Editing a minibinder against a DUF2442 domain

The site on this DUF2442 domain-containing protein from Hyphomicrobiales poses a mixed chemical problem. Aromatic and aliphatic side chains lie close to acidic and basic ones, so a binder has to cover greasy surface without stranding charges or backbone groups that would otherwise bond to water.

Target sequence: MGAGSSPRVRGELGKTPLARDPDEDRAVAVTPPVSAVAPWRLVAVEAVGETDLKVRFVDGLEGLVHMRDLIWSAKPGVFGALRDPAVFGRVYLERGAVTWPGEIDLAPNAMHDEIARNGYWTLR

The starting design is a 67-residue minibinder with three helices: SIEGNIEYLREYLEEELEKVKNNPKLAEKFRKAFEKLVKELREGKIPPQIAGGKRLKKAIEEIKKSQ

Predicted starting complex, target first:
């Protein structure tokens, strides 16, 4: 465990305004190239209310996902478990995709396409 | 789109295949699990909103246990 060789916080910056590597001396406020990383990978998700998500992708795109109509539809399938707000709130990211316990995940490519087009994705 | 789901799942498969590059029989089983999942997606057996990554993960783990 060498502290002197610690990995720097990745400063591929314009995709996430979180922490910056302090050795990155000029990589501020510039949109970085995204060609080495699939743009539809998510880097952040947050539950908003009981049925919505706020998401951010590695390429900097942000948007909302509205799941109420799907979750409360007549045949929600696996998404019916998300009717419990405690379950919905346990959302997290796995392999760049929105995920919940119980084999529930959302297609990140479809999400990116819809949010890029409309600013949101409404699931039904 | 279904094509986007398949692209996501293929990236996951490639990561797993690298981990077993010295075991071609196991790699073949991983590929077959992927192909089965893709077939289910194309046949509409899985909602298009689902990425399917956790289903592929489960299949791969079951294959590892059976070896």
């Amino acid at each position: 465990m060498g502290a002197g060789s610690s990995p720097r916080v990745r400063g591929e910056l314009g995709k996430t305004p979180l922490a910056r590597d302090p050795d990155e001396d000029r990589a501020v406020a510039v949109t970085p190239p995204v060609s080495a990383v699939a743009p539809w990978r998510l880097v952040a998700v947050e539950a908003v209310g009981e049925t919505d998500l706020k998401v951010r992708f590695v390429d900097g795109l942000e948007g909302l996902v509205h799941m109420r109509d799907l979750i409360w539809s007549a045949k929600p399938g696996v998404f019916g478990a998300l009717r419990d707000p405690a379950v919905f709130g346990r959302v997290y990211l796995e392999r760049g995709a929105v995920t919940w316990p119980g084999e529930i995940d959302l297609a990140p490519n479809a999400m990116h396409d819809e949010i890029a087009r409309n600013g949101y994705w409404t699931l039904r | 789109s279904i094509e986007g789901n398949i692209e996501y799942l293929r990236e996951y498969l490639e990561e797993e295949l690298e981990k077993v590059k010295n075991n071609p029989k196991l790699a073949e089983k991983f590929r077959k699990a992927f192909e089965k999942l893709v077939k289910e997606l194309r046949e509409g057996k899985i909602p298009p909103q689902i990425a399917g990554g956790k289903r592929l993960k489960k299949a791969i783990e079951e294959i590892k246990k059976s070896q």

All structures and all changes in binding described here come from computation, not experiment. Each trial edits the reference, meaning the best design so far, and is compared with it. The starting design is the first reference.

Trial 1 changes binder Gln49 to Ile and Gly52 to Val, both in the loop before helix 3. Gln49 rests against target Phe79, Trp121 and Leu123 and makes a backbone hydrogen bond with target Ala107, while the Gly52 backbone bonds to target Asp105. The pair is predicted to be deleterious, and no reliable bound structure emerges. Both new residues branch close to the backbone, which may strain the loop.

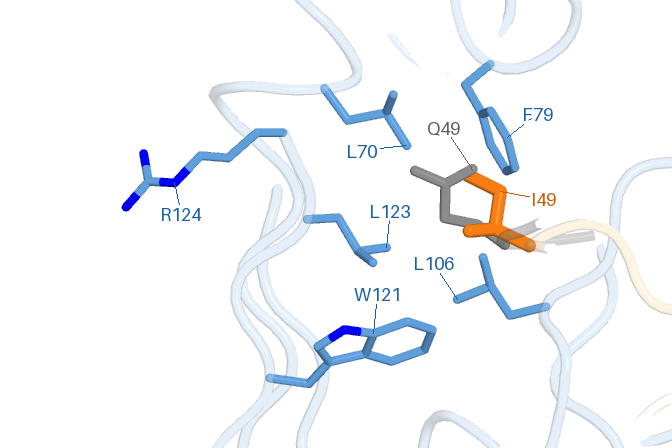
Binder Gln49 to Ile near target Phe79, Trp121 and Leu123, with the old side chain gray, the new one orange and target residues blue. In every panel, a dashed line is a polar contact in that particular model; the text follows the consensus of the predictions, so the two can differ.

Trial 2 changes binder Leu37 to Ile, Gln49 to Tyr, Ile50 to Gln and Gly52 to Pro. Leu37, in helix 2, has no lasting target contact, Ile50 leans on target Phe79, and the other two sit as just described. Predicted affinity falls, and the binder's placement becomes uncertain. Proline lacks a backbone NH to offer target Asp105, and glutamine is a polar partner for a phenyl ring, but the four edits cannot be judged separately.

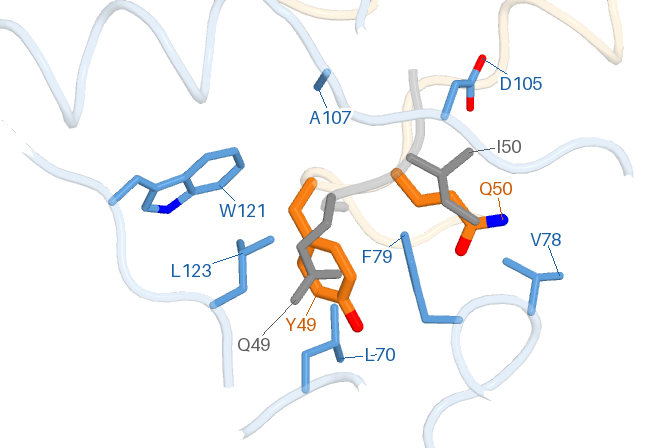
Binder Gln49 to Tyr and Ile50 to Gln, with target Phe79, Asp105, Trp121 and Leu123.

Trial 3 changes binder Glu15 to Lys and Ile50 to Arg. Glu15, in helix 1, forms salt bridges with target Arg41 and Arg95, and Ile50 touches target Phe79. The modelled interaction gets weaker, with no dependable pose. Lysine probably meets repulsion from the arginines, while the other edit puts a charge on a hydrophobic contact.

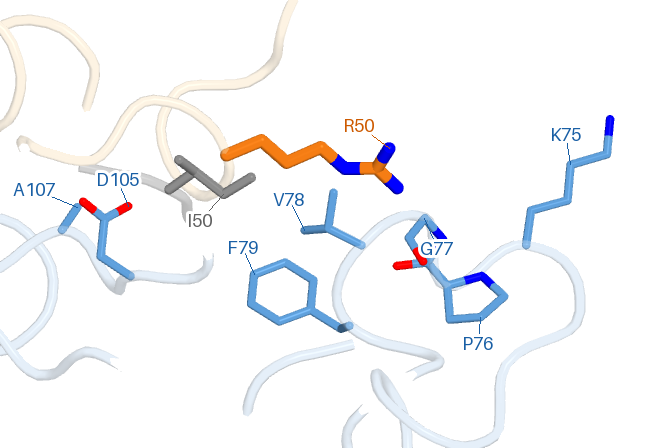
Binder Ile50 to Arg near target Val78 and Phe79, with the variant laid onto the earlier design's pose.

Trial 4 changes binder Gly4 to Thr, Gln49 to Ile, Gly52 to Asn and Lys57 to His. Gly4 grazes target Asn109, Gln49 lies against target Phe79, Trp121 and Leu123, Gly52 bonds to target Asp105, and Lys57 in helix 3 pairs with target Glu94. The set is predicted to diminish binding and gives no trustworthy complex. Losing the flexible glycine at 52 or the charge at 57 could each contribute.

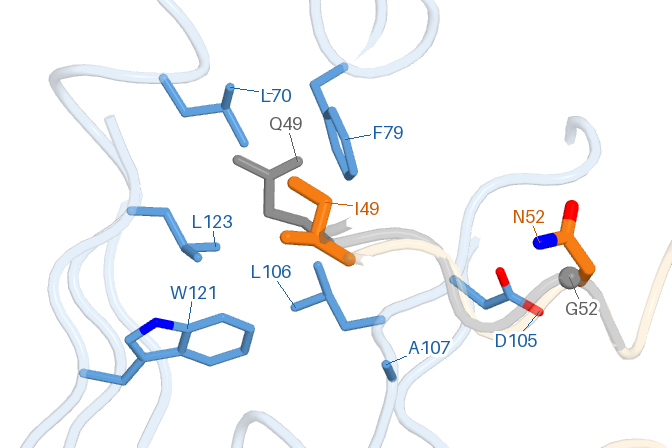
Binder Gln49 to Ile and Gly52 to Asn, with target Phe79, Asp105 and Trp121.

Trial 5 changes binder Glu11 to Ala and Ala51 to Ile. Glu11 in helix 1 forms a salt bridge with target Arg41, and Ala51 in the loop nestles against target Asp105, bonding to it through the backbone. Predicted affinity drops, and the pose is unresolved. Alanine cannot keep the salt bridge, and isoleucine may be too bulky for so close an approach.

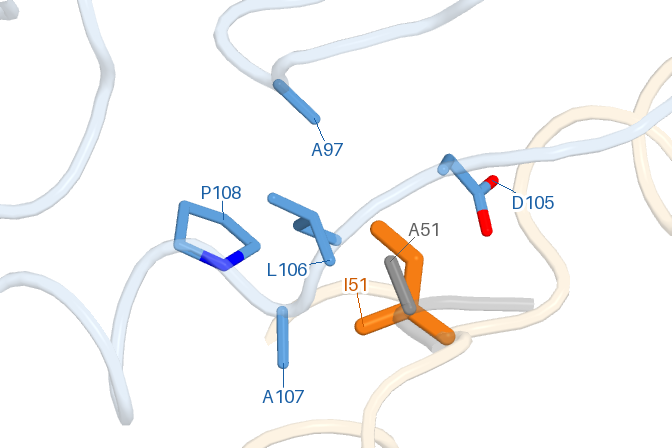
Binder Ala51 to Ile beside target Asp105, Leu106 and Ala107.

Trial 6 changes binder Leu41 to Ile and Gln49 to Tyr. Leu41 in helix 2 makes no persistent target contact, whereas Gln49 touches target Phe79, Trp121 and Leu123. These edits are predicted to boost binding, and both enter the reference. Tyr49 keeps those neighbours and the backbone bond to target Ala107, and also reaches target Leu70. Ile41 stays off the interface, so the likelier cause is the ring filling this hydrophobic pocket more fully. The same tyrosine appeared in trial 2, where its companion edits may have masked its value.

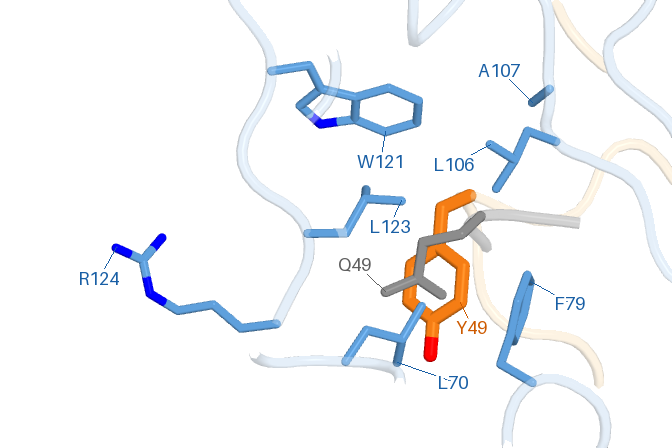
Binder Gln49 to Tyr among target Leu70, Phe79, Trp121 and Leu123.

Trial 7 changes binder Tyr8 to Leu and Glu11 to Asp. Tyr8 in helix 1 sits among target Trp40, Arg95, Ala97 and Pro108, and Glu11 lies against target Trp40 while pairing with target Arg41. The modelled interaction gets much weaker, and no credible pose remains. Leucine lacks the broad ring, and aspartate keeps the charge but has less reach, so both edits may pull helix 1 out of contact.

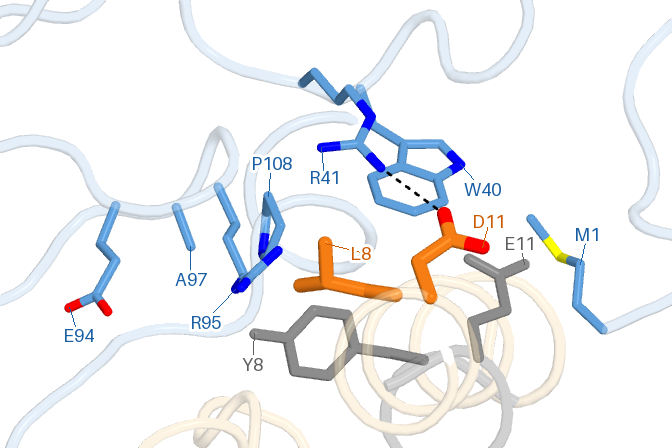
Binder Tyr8 to Leu and Glu11 to Asp, with target Trp40, Arg41, Arg95 and Pro108.

Trial 8 changes binder Asn5 to His and Glu11 to Gln. Asn5 only brushes target Ala107 and Asn109, while Glu11 meets target Trp40 and Arg41. The result is predicted to be deleterious. His5 still skims target Asn109, and Gln11 still lies on target Trp40 but forms no salt bridge. Because glutamine is nearly the shape of glutamate, the missing charge is the likely cost.

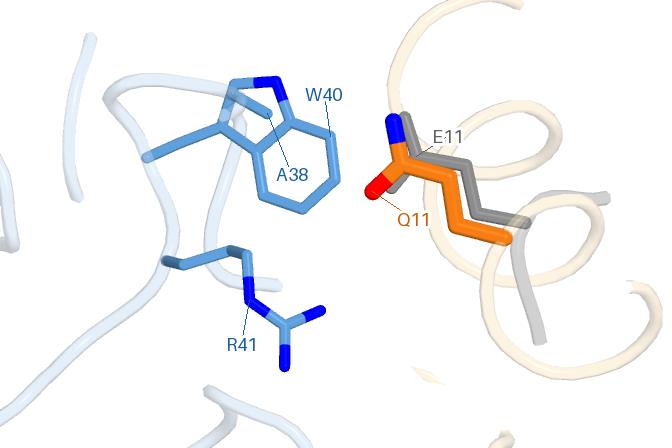
Binder Glu11 to Gln near target Trp40 and Arg41.

Trial 9 changes binder Ala51 to Ser and Lys57 to His. Ala51 touches target Asp105 and Ala107, with a backbone bond to the former, and Lys57 pairs with target Glu94. Predicted affinity falls. Ser51 bonds to target Asp105 through its hydroxyl, but the backbone bonds from binder positions 51 and 52 to that residue vanish, and His57 finds no stable partner. The new hydrogen bond apparently does not repay these losses.

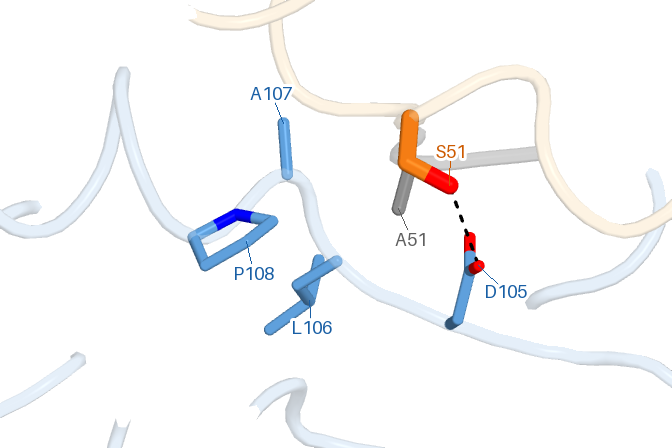
Binder Ala51 to Ser beside target Asp105 and Ala107.

Trial 10 changes binder Glu11 to Asn and Lys57 to Phe. The old residues form salt bridges with target Arg41 and Glu94, respectively. Binding is predicted to diminish sharply, and the model cannot place the binder with confidence. Neither replacement is charged, so the design probably suffers from losing ion pairs on helix 1 and helix 3 together.

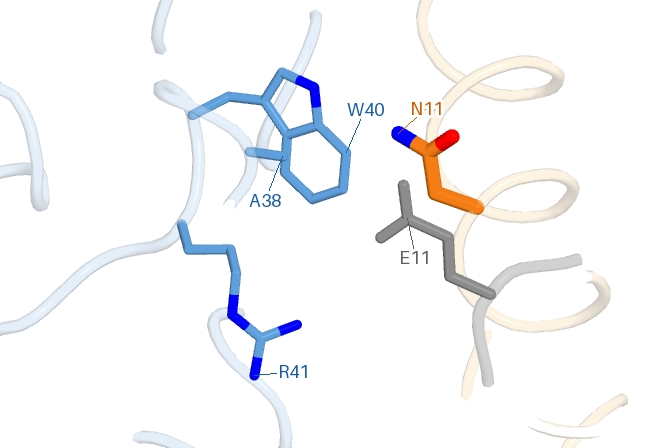
Binder Glu11 to Asn near target Trp40 and Arg41.

Trial 11 changes binder Ser1 to Val and Lys19 to Leu. The Ser1 backbone bonds to target Asn109, and Lys19 in helix 1 lies near the like charge of target Arg95. The pair is predicted to be strongly deleterious, leaving no reliable pose. The contacts do not explain this, since valine retains a backbone and leucine should relieve repulsion.

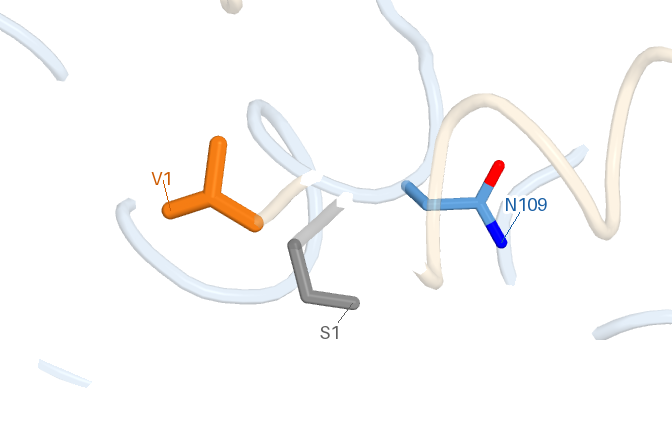
Binder Ser1 to Val beside target Asn109.

Trial 12 changes binder Glu16 to Gln and Tyr49 to Trp. Glu16 in helix 1 pairs with target Arg95, and Tyr49 occupies the pocket of target Leu70, Phe79, Trp121 and Leu123. The modelled interaction gets weaker. Gln16 loses steady contact, while Trp49 touches the same residues as tyrosine. The larger ring thus gains no new partner, and the lost salt bridge may account for the decline.

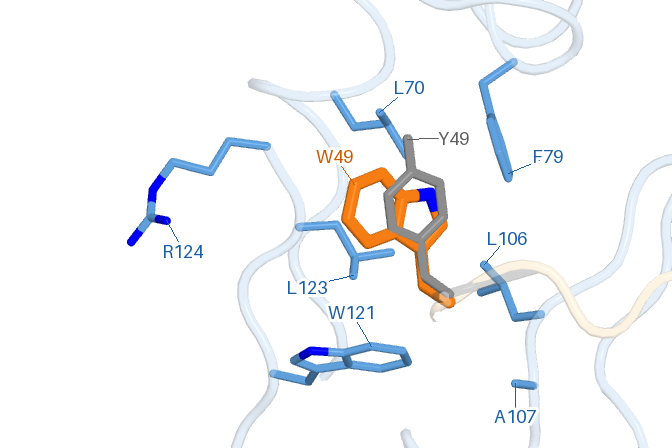
Binder Tyr49 to Trp among target Leu70, Phe79, Trp121 and Leu123.

Trial 13 changes binder Asn5 to Gln and Arg31 to Lys. Asn5 lightly touches target Ala107 and Asn109, and Arg31 in helix 2 has no consistent target contact. Predicted affinity rises, and both edits are carried forward. Gln5 merely grazes target Asn109 and Lys31 stays clear, but binder Tyr8 recovers a hydrogen bond to the target Arg95 backbone that the starting design had. Helix 1 may be better seated, although the edited residues' own contacts offer no explanation.

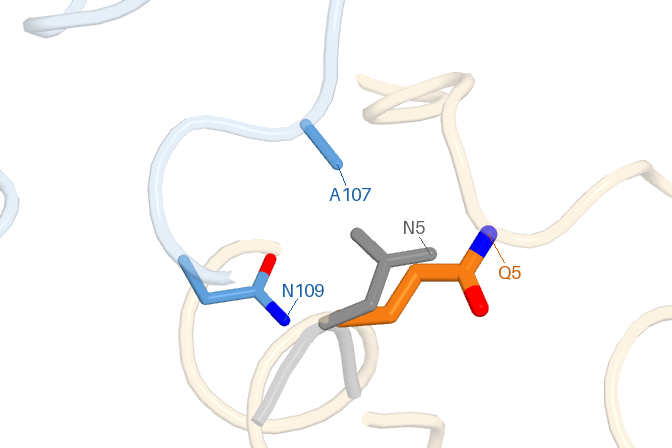
Binder Asn5 to Gln near target Ala107 and Asn109.

Trial 14 changes binder Glu15 to Trp, Lys39 to Ala, Ile50 to Leu and Gly53 to Tyr. Glu15 pairs with target Arg41 and Arg95, Lys39 in helix 2 has no lasting target contact, Ile50 touches target Phe79, and Gly53 opens helix 3 with a backbone bond to target Asp105. The combination is predicted to be beneficial, and all four edits join the reference.

The pose shifts. Trp15 lies on target Pro32 and Pro33, while Tyr53 meets target Pro32, Glu94 and Arg95, hydrogen-bonds to target Glu94 and keeps the backbone bond. Leu50 stays on target Phe79, and Ala39 remains off the interface. Binder Glu11 switches from target Arg41 to Arg95, and binder Tyr12 moves from target Arg95 to Pro32. Binder Tyr8 leaves target Ala97 but adds a backbone bond to target Arg95. Aromatic rings stack well against proline, so this new surface plausibly outweighs the salt bridges given up, though no single edit can claim the gain.

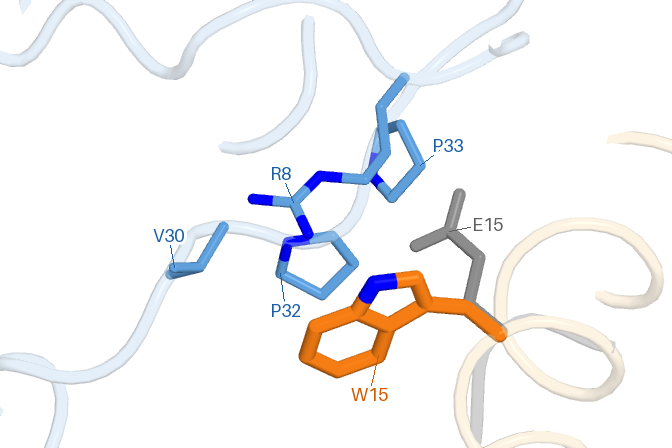
Binder Glu15 to Trp near target Pro32 and Pro33, with the old binder laid onto the new pose.

Trial 15 changes binder Tyr49 to Phe, Leu50 to Ile, Lys54 to Phe and Glu61 to Gln. Tyr49 fills the hydrophobic pocket, Leu50 touches target Phe79, and Glu61 in helix 3 has no steady partner. Lys54, in the same helix, bonds to target Tyr92 and Asp105, pairs with target Glu94 and lies along target Thr99 and Glu103. Predicted affinity falls steeply, with no convincing pose. Replacing a well-connected lysine with an uncharged ring among acidic residues is the main suspect, though it is not tested alone.

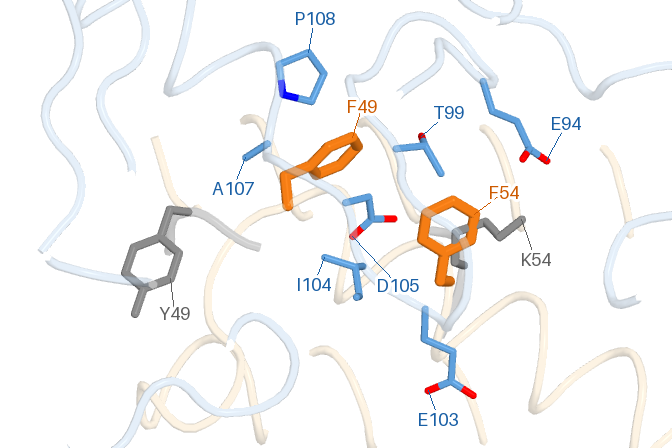
Binder Tyr49 to Phe and Lys54 to Phe, with target Glu94, Thr99, Glu103 and Asp105, the variant laid onto the earlier design's pose.

Trial 16 changes binder Glu14 to Leu and Arg55 to Pro. Glu14 in helix 1 makes no regular target contact, and Arg55 in helix 3 just brushes target Glu103. The modelled interaction becomes far weaker. Neither new residue holds onto the target. Binder Glu11 gains a bond to the target Ser35 backbone, but binder Ala51 and Tyr53 each lose a backbone bond to target Asp105, and Ala51 leaves target Leu106. Proline probably distorts the start of helix 3 and the adjoining loop, showing how a peripheral residue can affect its neighbours' contacts.

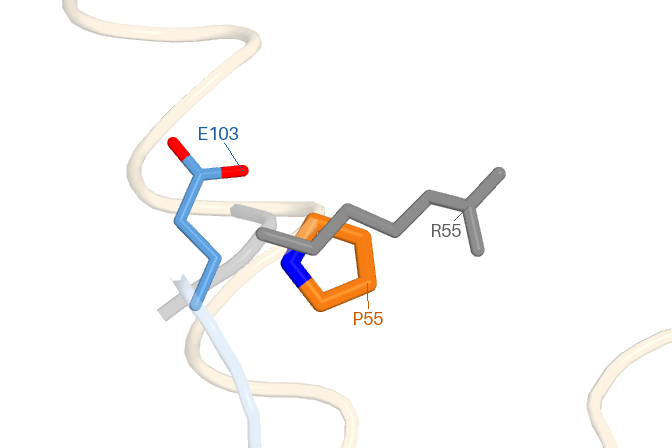
Binder Arg55 to Pro near target Glu103.

Trial 17 changes binder Gln5 to Asn, Leu50 to Ile, Gly52 to Leu and Tyr53 to Gly. Gln5 skims target Asn109, Leu50 touches target Phe79, Gly52 and Tyr53 bond to target Asp105, and the Tyr53 ring meets target Pro32, Glu94 and Arg95. The set is predicted to diminish binding greatly, and no placement is dependable. Three edits restore earlier residues, stripping away the ring at 53, while Leu52 may crowd the turn.

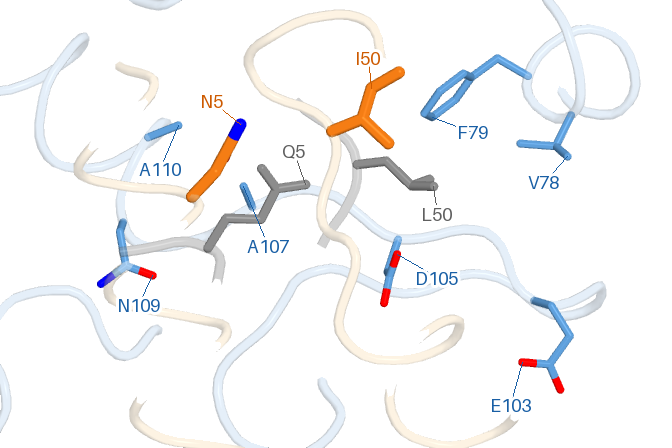
Binder Leu50 to Ile and Gln5 to Asn, with target Phe79, Ala107 and Asn109.

Trial 18 changes binder Trp15 to Leu and Gly52 to His. Trp15 covers target Pro32 and Pro33, and the Gly52 backbone bonds to target Asp105. Predicted affinity drops markedly, and the complex is not confidently modelled. Leucine offers the prolines less flat surface, and histidine may not suit a turn shaped around glycine.

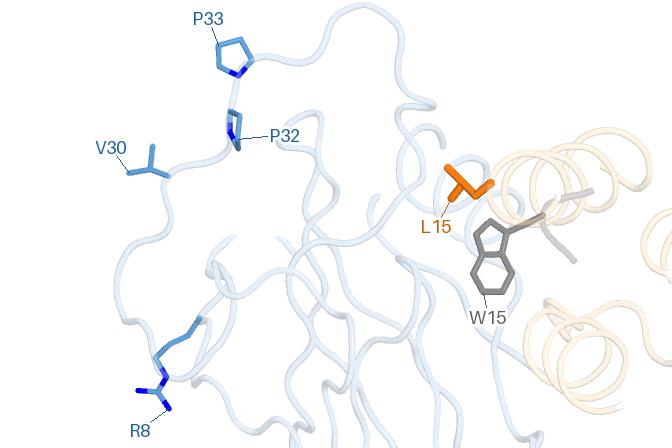
Binder Trp15 to Leu near target Pro32 and Pro33.

The best design overall is that of trial 14, which also carries the edits of trials 6 and 13. Its interface is modelled with confidence, and it is predicted to bind far better than the starting design.

Final sequence: SIEGQIEYLREYLEWELEKVKNNPKLAEKFKKAFEKLVAEIREGKIPPYLAGYKRLKKAIEEIKKSQ

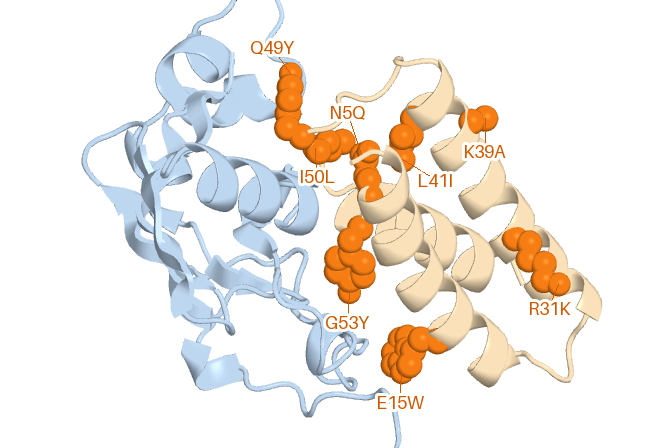
The whole final complex, with the target pale blue, the binder pale orange and side chains that differ from the start shown as orange spheres.

For this target, the predictions favor aromatic side chains on the nonpolar patches. Binder Tyr49 suits the pocket of target Leu70, Phe79, Trp121 and Leu123, with an aliphatic residue at binder position 50 beside it. Binder Tyr8 covers target Trp40, Arg95 and Pro108, and binder Tyr12, Trp15 and Tyr53 gather around target Pro32.

They also favor a compact binder loop, with Ala51 and Gly52, that lets the backbone from position 51 to 54 bond to target Asp105. Every variant lacking Gly52 is predicted to bind less well, although each carries other edits. Around this core, the preferred charges are glutamate at binder position 11, facing a target arginine, and lysines at binder positions 54, 57 and 58, facing target Glu94 and Glu103. The models argue against bulk at binder positions 51 and 52, polar residues at 50, proline early in helix 3, and giving up a salt bridge without gaining a contact in return.